# Edits to a minibinder against a DUF2750 domain-containing protein

The target was a DUF2750 domain-containing protein from Bacteroidota.

Target sequence: MFKNHIDIKLKHEKFVKKVCETNLVYGLENADGFATSSSNDLEDEDGEPIGIICFWSEKALANSCIKNGWEEYEPTEINLAKFIENWCIGIDNDELLVGTNFDHNMFGYEIEGYELILELIDELKKNNKELDFEKFENLEDLETQIRGAME

Starting binder sequence: RMRPRPSPFDLLEEVAETGSAVSSGGRQRIELPEALRARFRADFEAFRRRLEENPSLSLSRRYDLADALAARYGLEQLLVGYRQPPGQARAPQ

Computed backbone of the complex, before any changes:
Amino acid sequence: MFKNHIDIKLKHEKFVKKVCETNLVYGLENADGFATSSSNDLEDEDGEPIGIICFWSEKALANSCIKNGWEEYEPTEINLAKFIENWCIGIDNDELLVGTNFDHNMFGYEIEGYELILELIDELKKNNKELDFEKFENLEDLETQIRGAME
Amino acid sequence: RMRPRPSPFDLLEEVAETGSAVSSGGRQRIELPEALRARFRADFEAFRRRLEENPSLSLSRRYDLADALAARYGLEQLLVGYRQPPGQARAPQ
Repeated sequence: MFKNHIDIKLKHEKFVKKVCETNLVYGLENADGFATSSSNDLEDEDGEPIGIICFWSEKALANSCIKNGWEEYEPTEINLAKFIENWCIGIDNDELLVGTNFDHNMFGYEIEGYELILELIDELKKNNKELDFEKFENLEDLETQIRGAME
Repeated sequence: RMRPRPSPFDLLEEVAETGSAVSSGGRQRIELPEALRARFRADFEAFRRRLEENPSLSLSRRYDLADALAARYGLEQLLVGYRQPPGQARAPQ
């Protein structure tokens, strides 16, 4: 009853497709860091909501959220390879979630960083695209290492 | 590690069934006075029916309805921590 999966899932699917077309991801950043939220659906062993770091597939979507508590934030453009290598991996390692395409009401899709990487790899393969990674040889190397870390 | 949180619906349902509930994270047990339990059960059933009969209600609207019900019965503290204000984090390493 409190899960509106269709709207949120559709926005997430658009995130994956769009970032793999443009190679660009947007965060909201201020002097102290990047915009976060707290999960309504998941908590840790201490009963605290799981932290979410939020990202958008388009600058306009990120801008639409500024007036609802992120007024001092500005859109920050992130290259997709860096988003994968630094953000998705780091977020997963920190036991946080990635939030994709949150709306102005602070609702959006929540996904584990490694799981999002696998979704992005699948989309990039469909588009016959590779990325230039600093830490990985190519998408196949990335996928192998991510799947190994998930076991 | 990560485990499901009870939703606002789950917490209000527990109050309707047992007269009390503990907020997410176990911080406080909140009890509904006995004199209000029958009326709360009726209002909760109306709330549940409204959600069921209106599947197109946005998630924001559903939270608003839950908050309104909780406020009517002094149960606001059960729903603290949902739709929290935005925060910030530094880039993970």

All structures and binding effects described here were predicted by computation, and none was measured.

## Trial 1: R1N and F9L

When R1N and F9L were modeled together, the complex was about as stable as with the starting design, which remained the current lead. At the binder's N-terminus, a salt bridge to target E95 became a hydrogen bond. In helix 1, the smaller leucine still touched target F2 but no longer target M1. Both changes appeared tolerable in combination.

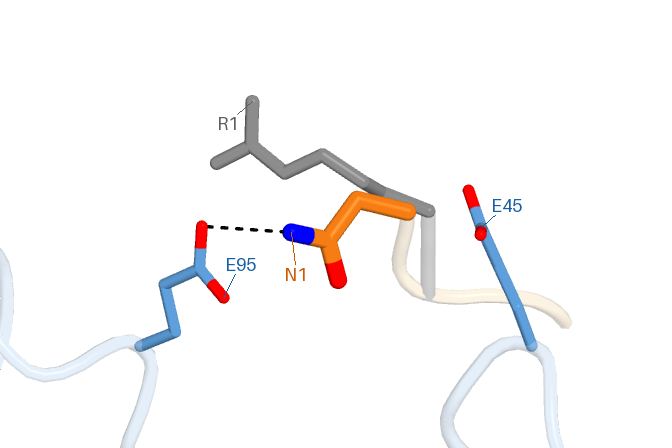
R1N near target E45 and E95, with the old side chain in gray, the new one in orange and target residues in blue. Only one of the repeated predictions is pictured each time, with dashes for its possible hydrogen bonds; the description keeps to bonds found in a majority of the models.

## Trial 2: S60H

The S60H variant showed essentially unchanged predicted binding and was not kept. Like serine, histidine at this helix 3 position lay against target N105 and F107, so the larger ring found room but no new partner.

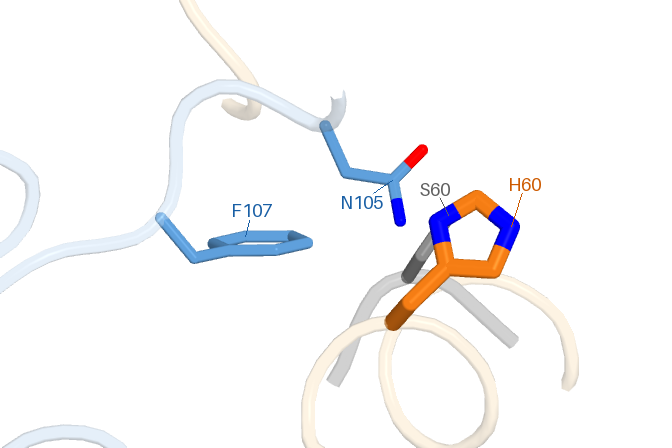
S60H with target N105 and F107.

## Trial 3: L59I

Against the current lead, L59I was predicted to bind about equally well and was set aside. Isoleucine in helix 3 retained leucine's contacts with target F2 and F107 and also reached H5 and I8. Reshaping this hydrophobic side chain broadened its contacts without evident benefit.

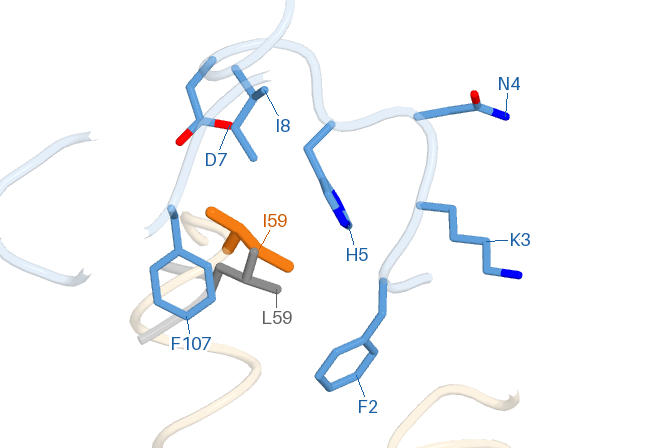
L59I with target F2, H5, I8 and F107.

## Trial 4: L57M

L57M gave a binder predicted to be on par with the current lead, which stayed in place. The original loop leucine had no persistent contact with the target, and methionine only grazed target H5, consistent with a peripheral position.

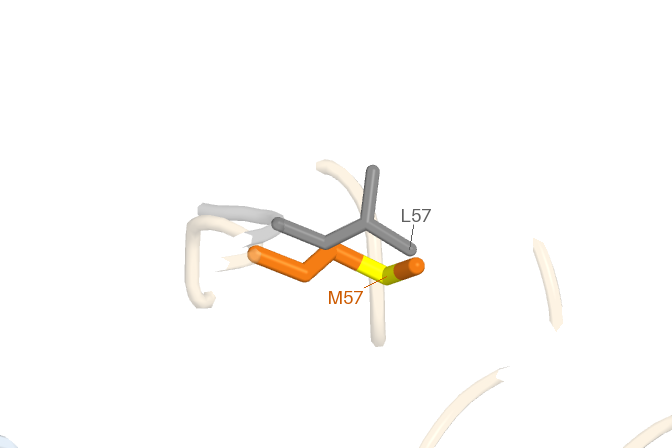
L57M, with no target residue near enough to be drawn.

## Trial 5: R5V and Q84T

R5V with Q84T severely impaired predicted binding, and the pair was discarded. Binder R5 had lain along target loop residues N40 to E43 and P49, hydrogen-bonding to the backbone of S39 and D41. Binder Q84, also in a loop, had hydrogen-bonded to target S38.

The variant could not be placed reliably on the target. Valine lacks arginine's reach and its positive charge, which should suit this acidic loop, but either edit could have caused the loss.

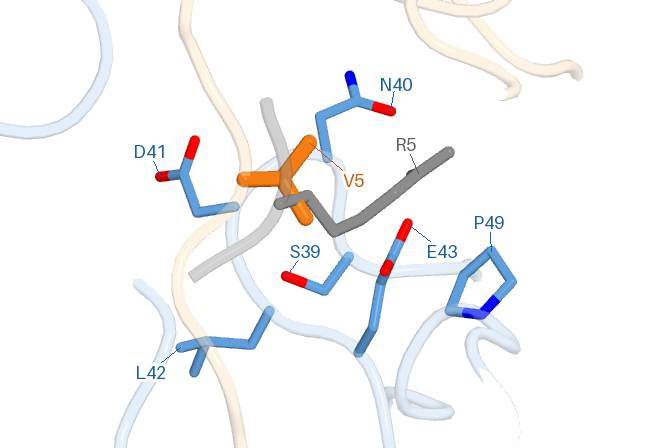
R5V with target S39 to E43 and P49.

## Trial 6: P86V

In the P86V variant, the binder's modeled hold on the target was about the same, and proline was retained. This loop proline had rested against target G69, W70 and M106. Valine instead touched target S37 and, having the amide hydrogen that proline lacks, could pair with the backbone of T36. Binder P85 took over the G69 and W70 contacts, which may have compensated.

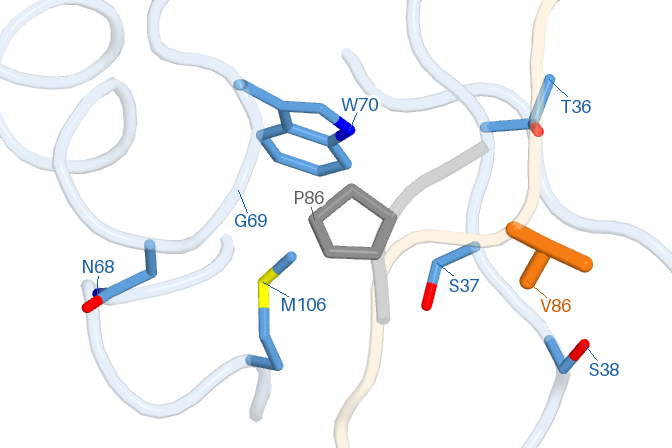
P86V with target T36, S37, G69, W70 and M106.

## Trial 7: L59N

When L59N was modeled, the complex was stabilized, and the variant became the current lead. Leucine had contacted target F2 and F107. Asparagine kept F107, lay against target K3 and N4, and hydrogen-bonded to the N4 backbone. Nearby, binder R62 shifted its hydrogen bond from the backbone of target M1 to that of F2, while binder F9 and L51 lost touch with M1.

A small amide can bond to exposed backbone as leucine and isoleucine cannot, which probably suited the target's N-terminal loop.

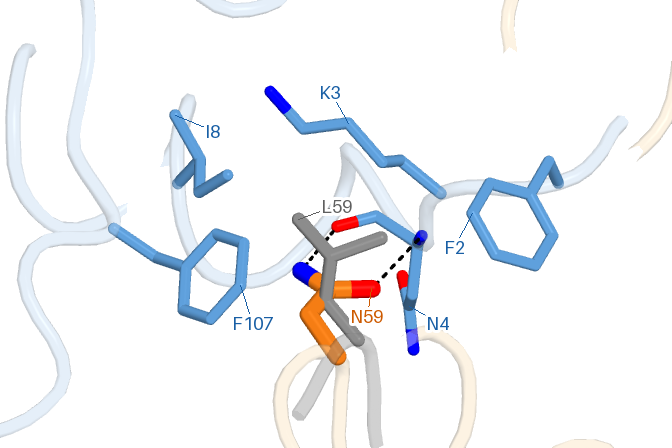
L59N with target F2, K3, N4 and F107.

## Trial 8: R5M and N59Y

The variant carrying R5M and N59Y showed much poorer predicted binding and was dropped. No dependable arrangement of the complex emerged. Methionine removed the charged group that binder R5 had offered the acidic target loop, and tyrosine put a bulky ring where asparagine had bonded to target N4. Their effects could not be separated.

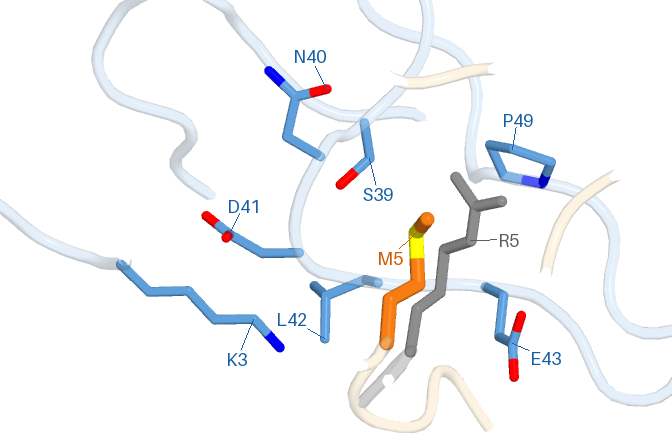
R5M with target K3, S39 to E43 and P49.

## Trial 9: S20V and N59L

Against the current lead, S20V with N59L was predicted to bind less well and was not adopted. Neither residue at position 20, in strand 1, made lasting contact with the target. Leucine at 59 touched target F2, I8 and F107 but gave up the hydrogen bond to N4, and binder R62 lost its bond to the target F2 backbone. Since this reversed L59N, position 59 was the likelier cause, although S20V may have contributed.

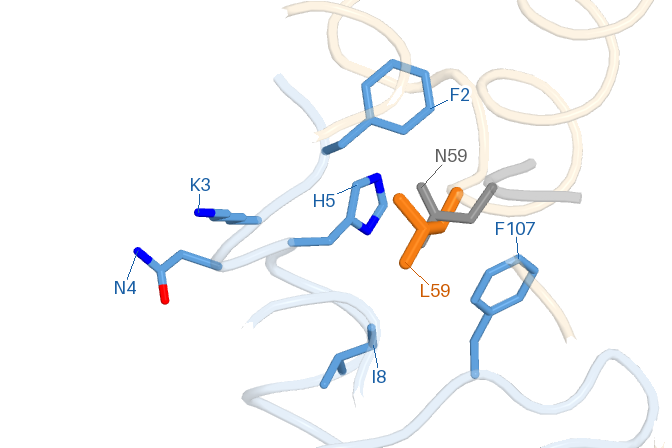
N59L with target F2, K3, N4, I8 and F107.

## Trial 10: G87A and Q88R

G87A and Q88R together gave a binder predicted to be looser than the current lead, and neither was kept. In strand 3, G87 had paired with the backbone of target T36 and bonded to Y73. Alanine retained a bond to T36 but lost the backbone pairing and the Y73 bond. Arginine formed a salt bridge with target D32 but lost glutamine's bonds to T36 and Y73.

The new charge pair apparently did not offset the disrupted hydrogen bonding, though neither edit was tested alone.

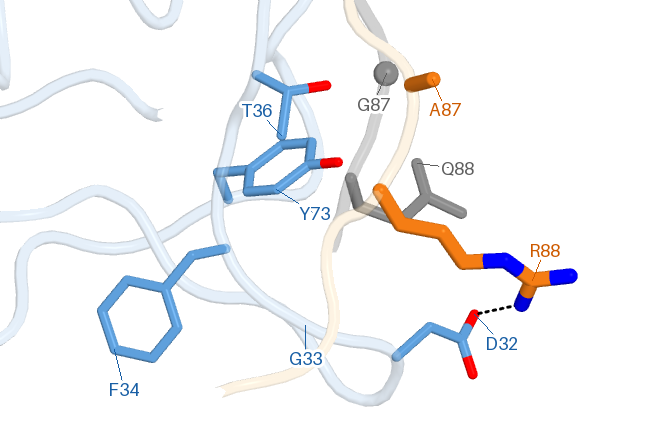
G87A and Q88R with target D32, T36 and Y73.

## Trial 11: P8Y

P8Y greatly impaired predicted binding and was rejected. Both proline and tyrosine in helix 1 contacted target F2, so the direct contacts did not explain the size of the effect. Binder S7 lost contact with target F2, and binder S24 and R83 lost bonds to target E43 and N40. The compact, rigid proline may have helped position the surrounding chain.

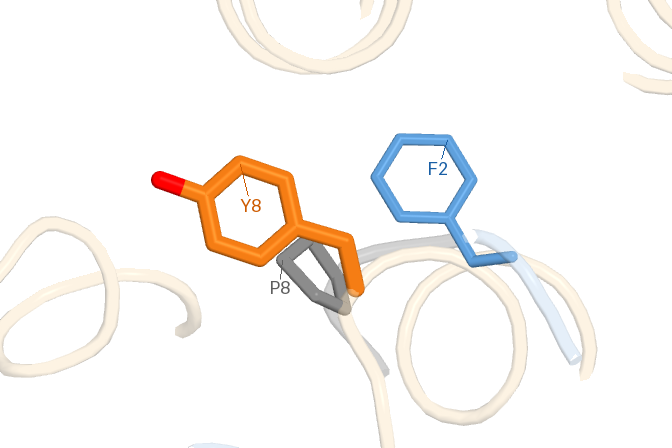
P8Y with target F2.

## Trial 12: R62E

In the R62E variant, the binder's predicted hold was far weaker, so arginine stayed. From helix 3, R62 had lain against target F2 and hydrogen-bonded to its backbone. With glutamate, no reliable bound structure was obtained. A shorter, negative side chain cannot donate that bond and might also be repelled by this acidic target.

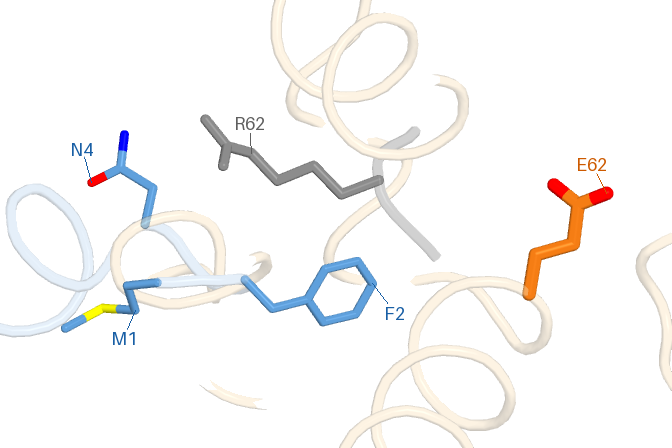
R62E, laid onto the earlier design's pose, with target M1, F2 and N4.

## Trial 13: Y82N

When Y82N was modeled, the complex was destabilized, and the edit was not carried forward. The loop tyrosine had leaned against target N40, whereas asparagine bonded to N40 through its own backbone. Binder Y63 gained a bond to N40, but binder R83 lost one, and binder S24 lost its bond to target E43. The ring's broad surface may have been worth more than the rearranged bonds.

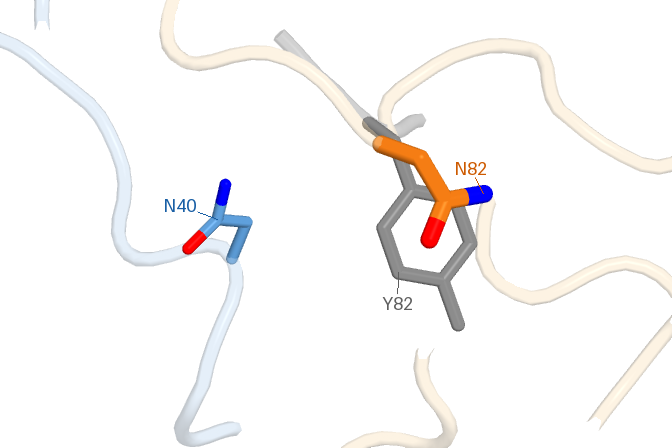
Y82N with target N40.

## Trial 14: Q88S

The Q88S variant showed better predicted binding and became the current lead. Serine preserved glutamine's contacts with target D32 and G33 and its hydrogen bond to Y73, and added a bond to target N30. A backbone bond to target T36 was not seen in this model. The short hydroxyl side chain probably fitted between N30 and Y73 better than the longer glutamine or arginine.

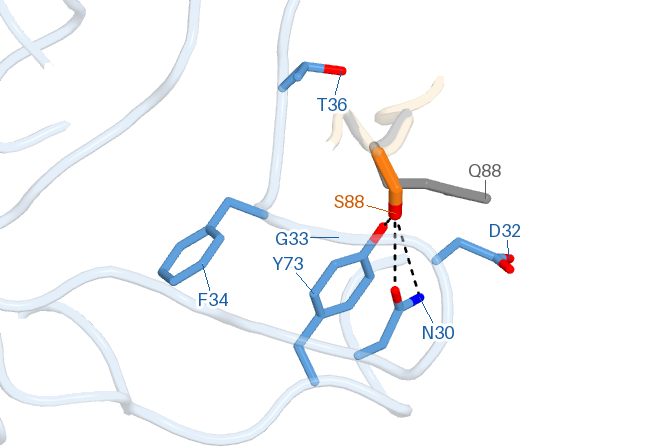
Q88S with target N30, D32, G33 and Y73.

## Trial 15: N59L and A91P

Against the current lead, N59L with A91P was predicted to bind far worse and was discarded. Leucine still touched target N4 and F107 but lost K3 and the bond to the N4 backbone. Binder S7, P8 and F9 all lost contact with target F2. At loop position 91, proline met target W87 as alanine had. The result again pointed toward asparagine at 59, but stiffening by proline could have added to the penalty.

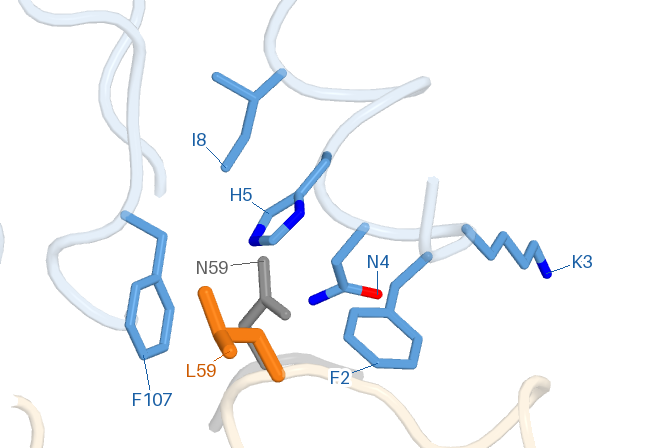
N59L with target F2, K3, N4 and F107.

## Trial 16: M2F and S60N

M2F with S60N gave a binder predicted to be tighter, and it became the current lead. In the binder's N-terminal loop, phenylalanine kept methionine's contacts with target I50, E95 and L97 and extended to L42 and E112. Asparagine at 60 touched target F107 as well as N105.

The aromatic ring plausibly covered the hydrophobic patch more fully, but the gain could not be assigned to either edit alone.

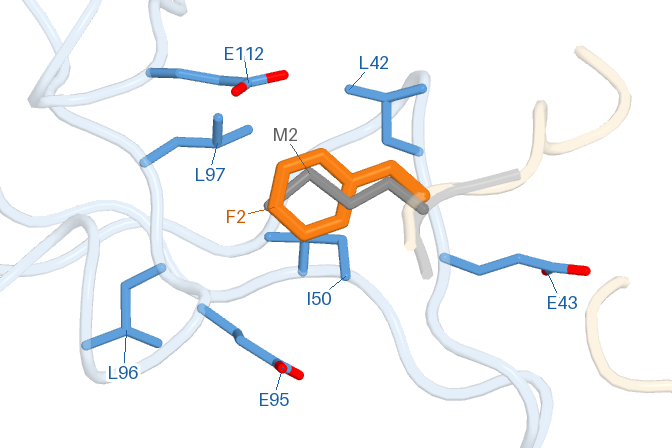
M2F with target L42, I50, E95, L97 and E112.

## Trial 17: A89L

A89L made little difference to predicted binding and was not retained. Both residues paired with the backbone of target F34, and leucine also touched target T36. This strand 3 position seemed to contribute mainly through its backbone.

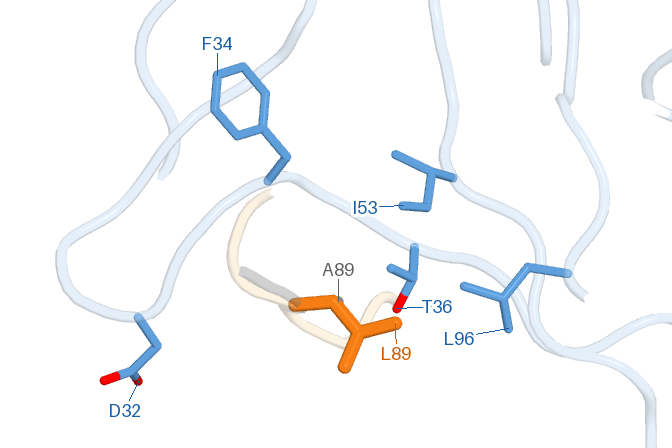
A89L with target F34 and T36.

## The final design

The best design was the variant from trial 16, carrying M2F, L59N, S60N and Q88S. It was predicted to bind far better than the starting design, with a confidently modeled interface.

Final binder sequence: RFRPRPSPFDLLEEVAETGSAVSSGGRQRIELPEALRARFRADFEAFRRRLEENPSLSNNRRYDLADALAARYGLEQLLVGYRQPPGSARAPQ

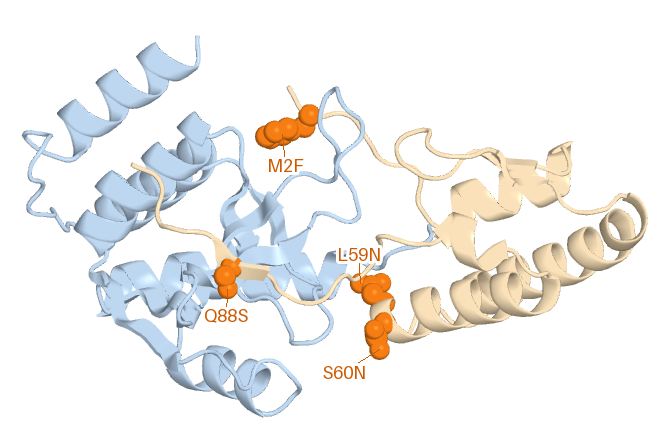
The whole final complex, with the target in pale blue, the binder in pale orange and side chains that differ from the start as orange spheres.

## What the predictions favored

At the target's N-terminal loop, the predictions favored a small amide at binder position 59 and arginine at 62, both bonding to target backbone. Binder P8, F9, L51, Y63 and A66 surrounded target F2. Hydrophobic residues at 59, glutamate at 62 and tyrosine at 8 were disfavored.

Along the acidic target loop, the favored designs kept binder R5, with Y82 against target N40 and Q84 bonded to target S38. Phenylalanine at binder position 2 covered target L42, I50 and L97. The evidence for positions 2, 5, 60 and 84 came from paired edits, apart from the neutral S60H.

At the target strand containing F34 and T36, the predictions favored backbone pairing through binder G87 and A89, with a short hydroxyl side chain at 88 for target N30 and Y73. Enlarging 87 and 88 together was disfavored, and added hydrophobic contact at 57 or 89 brought no clear predicted gain.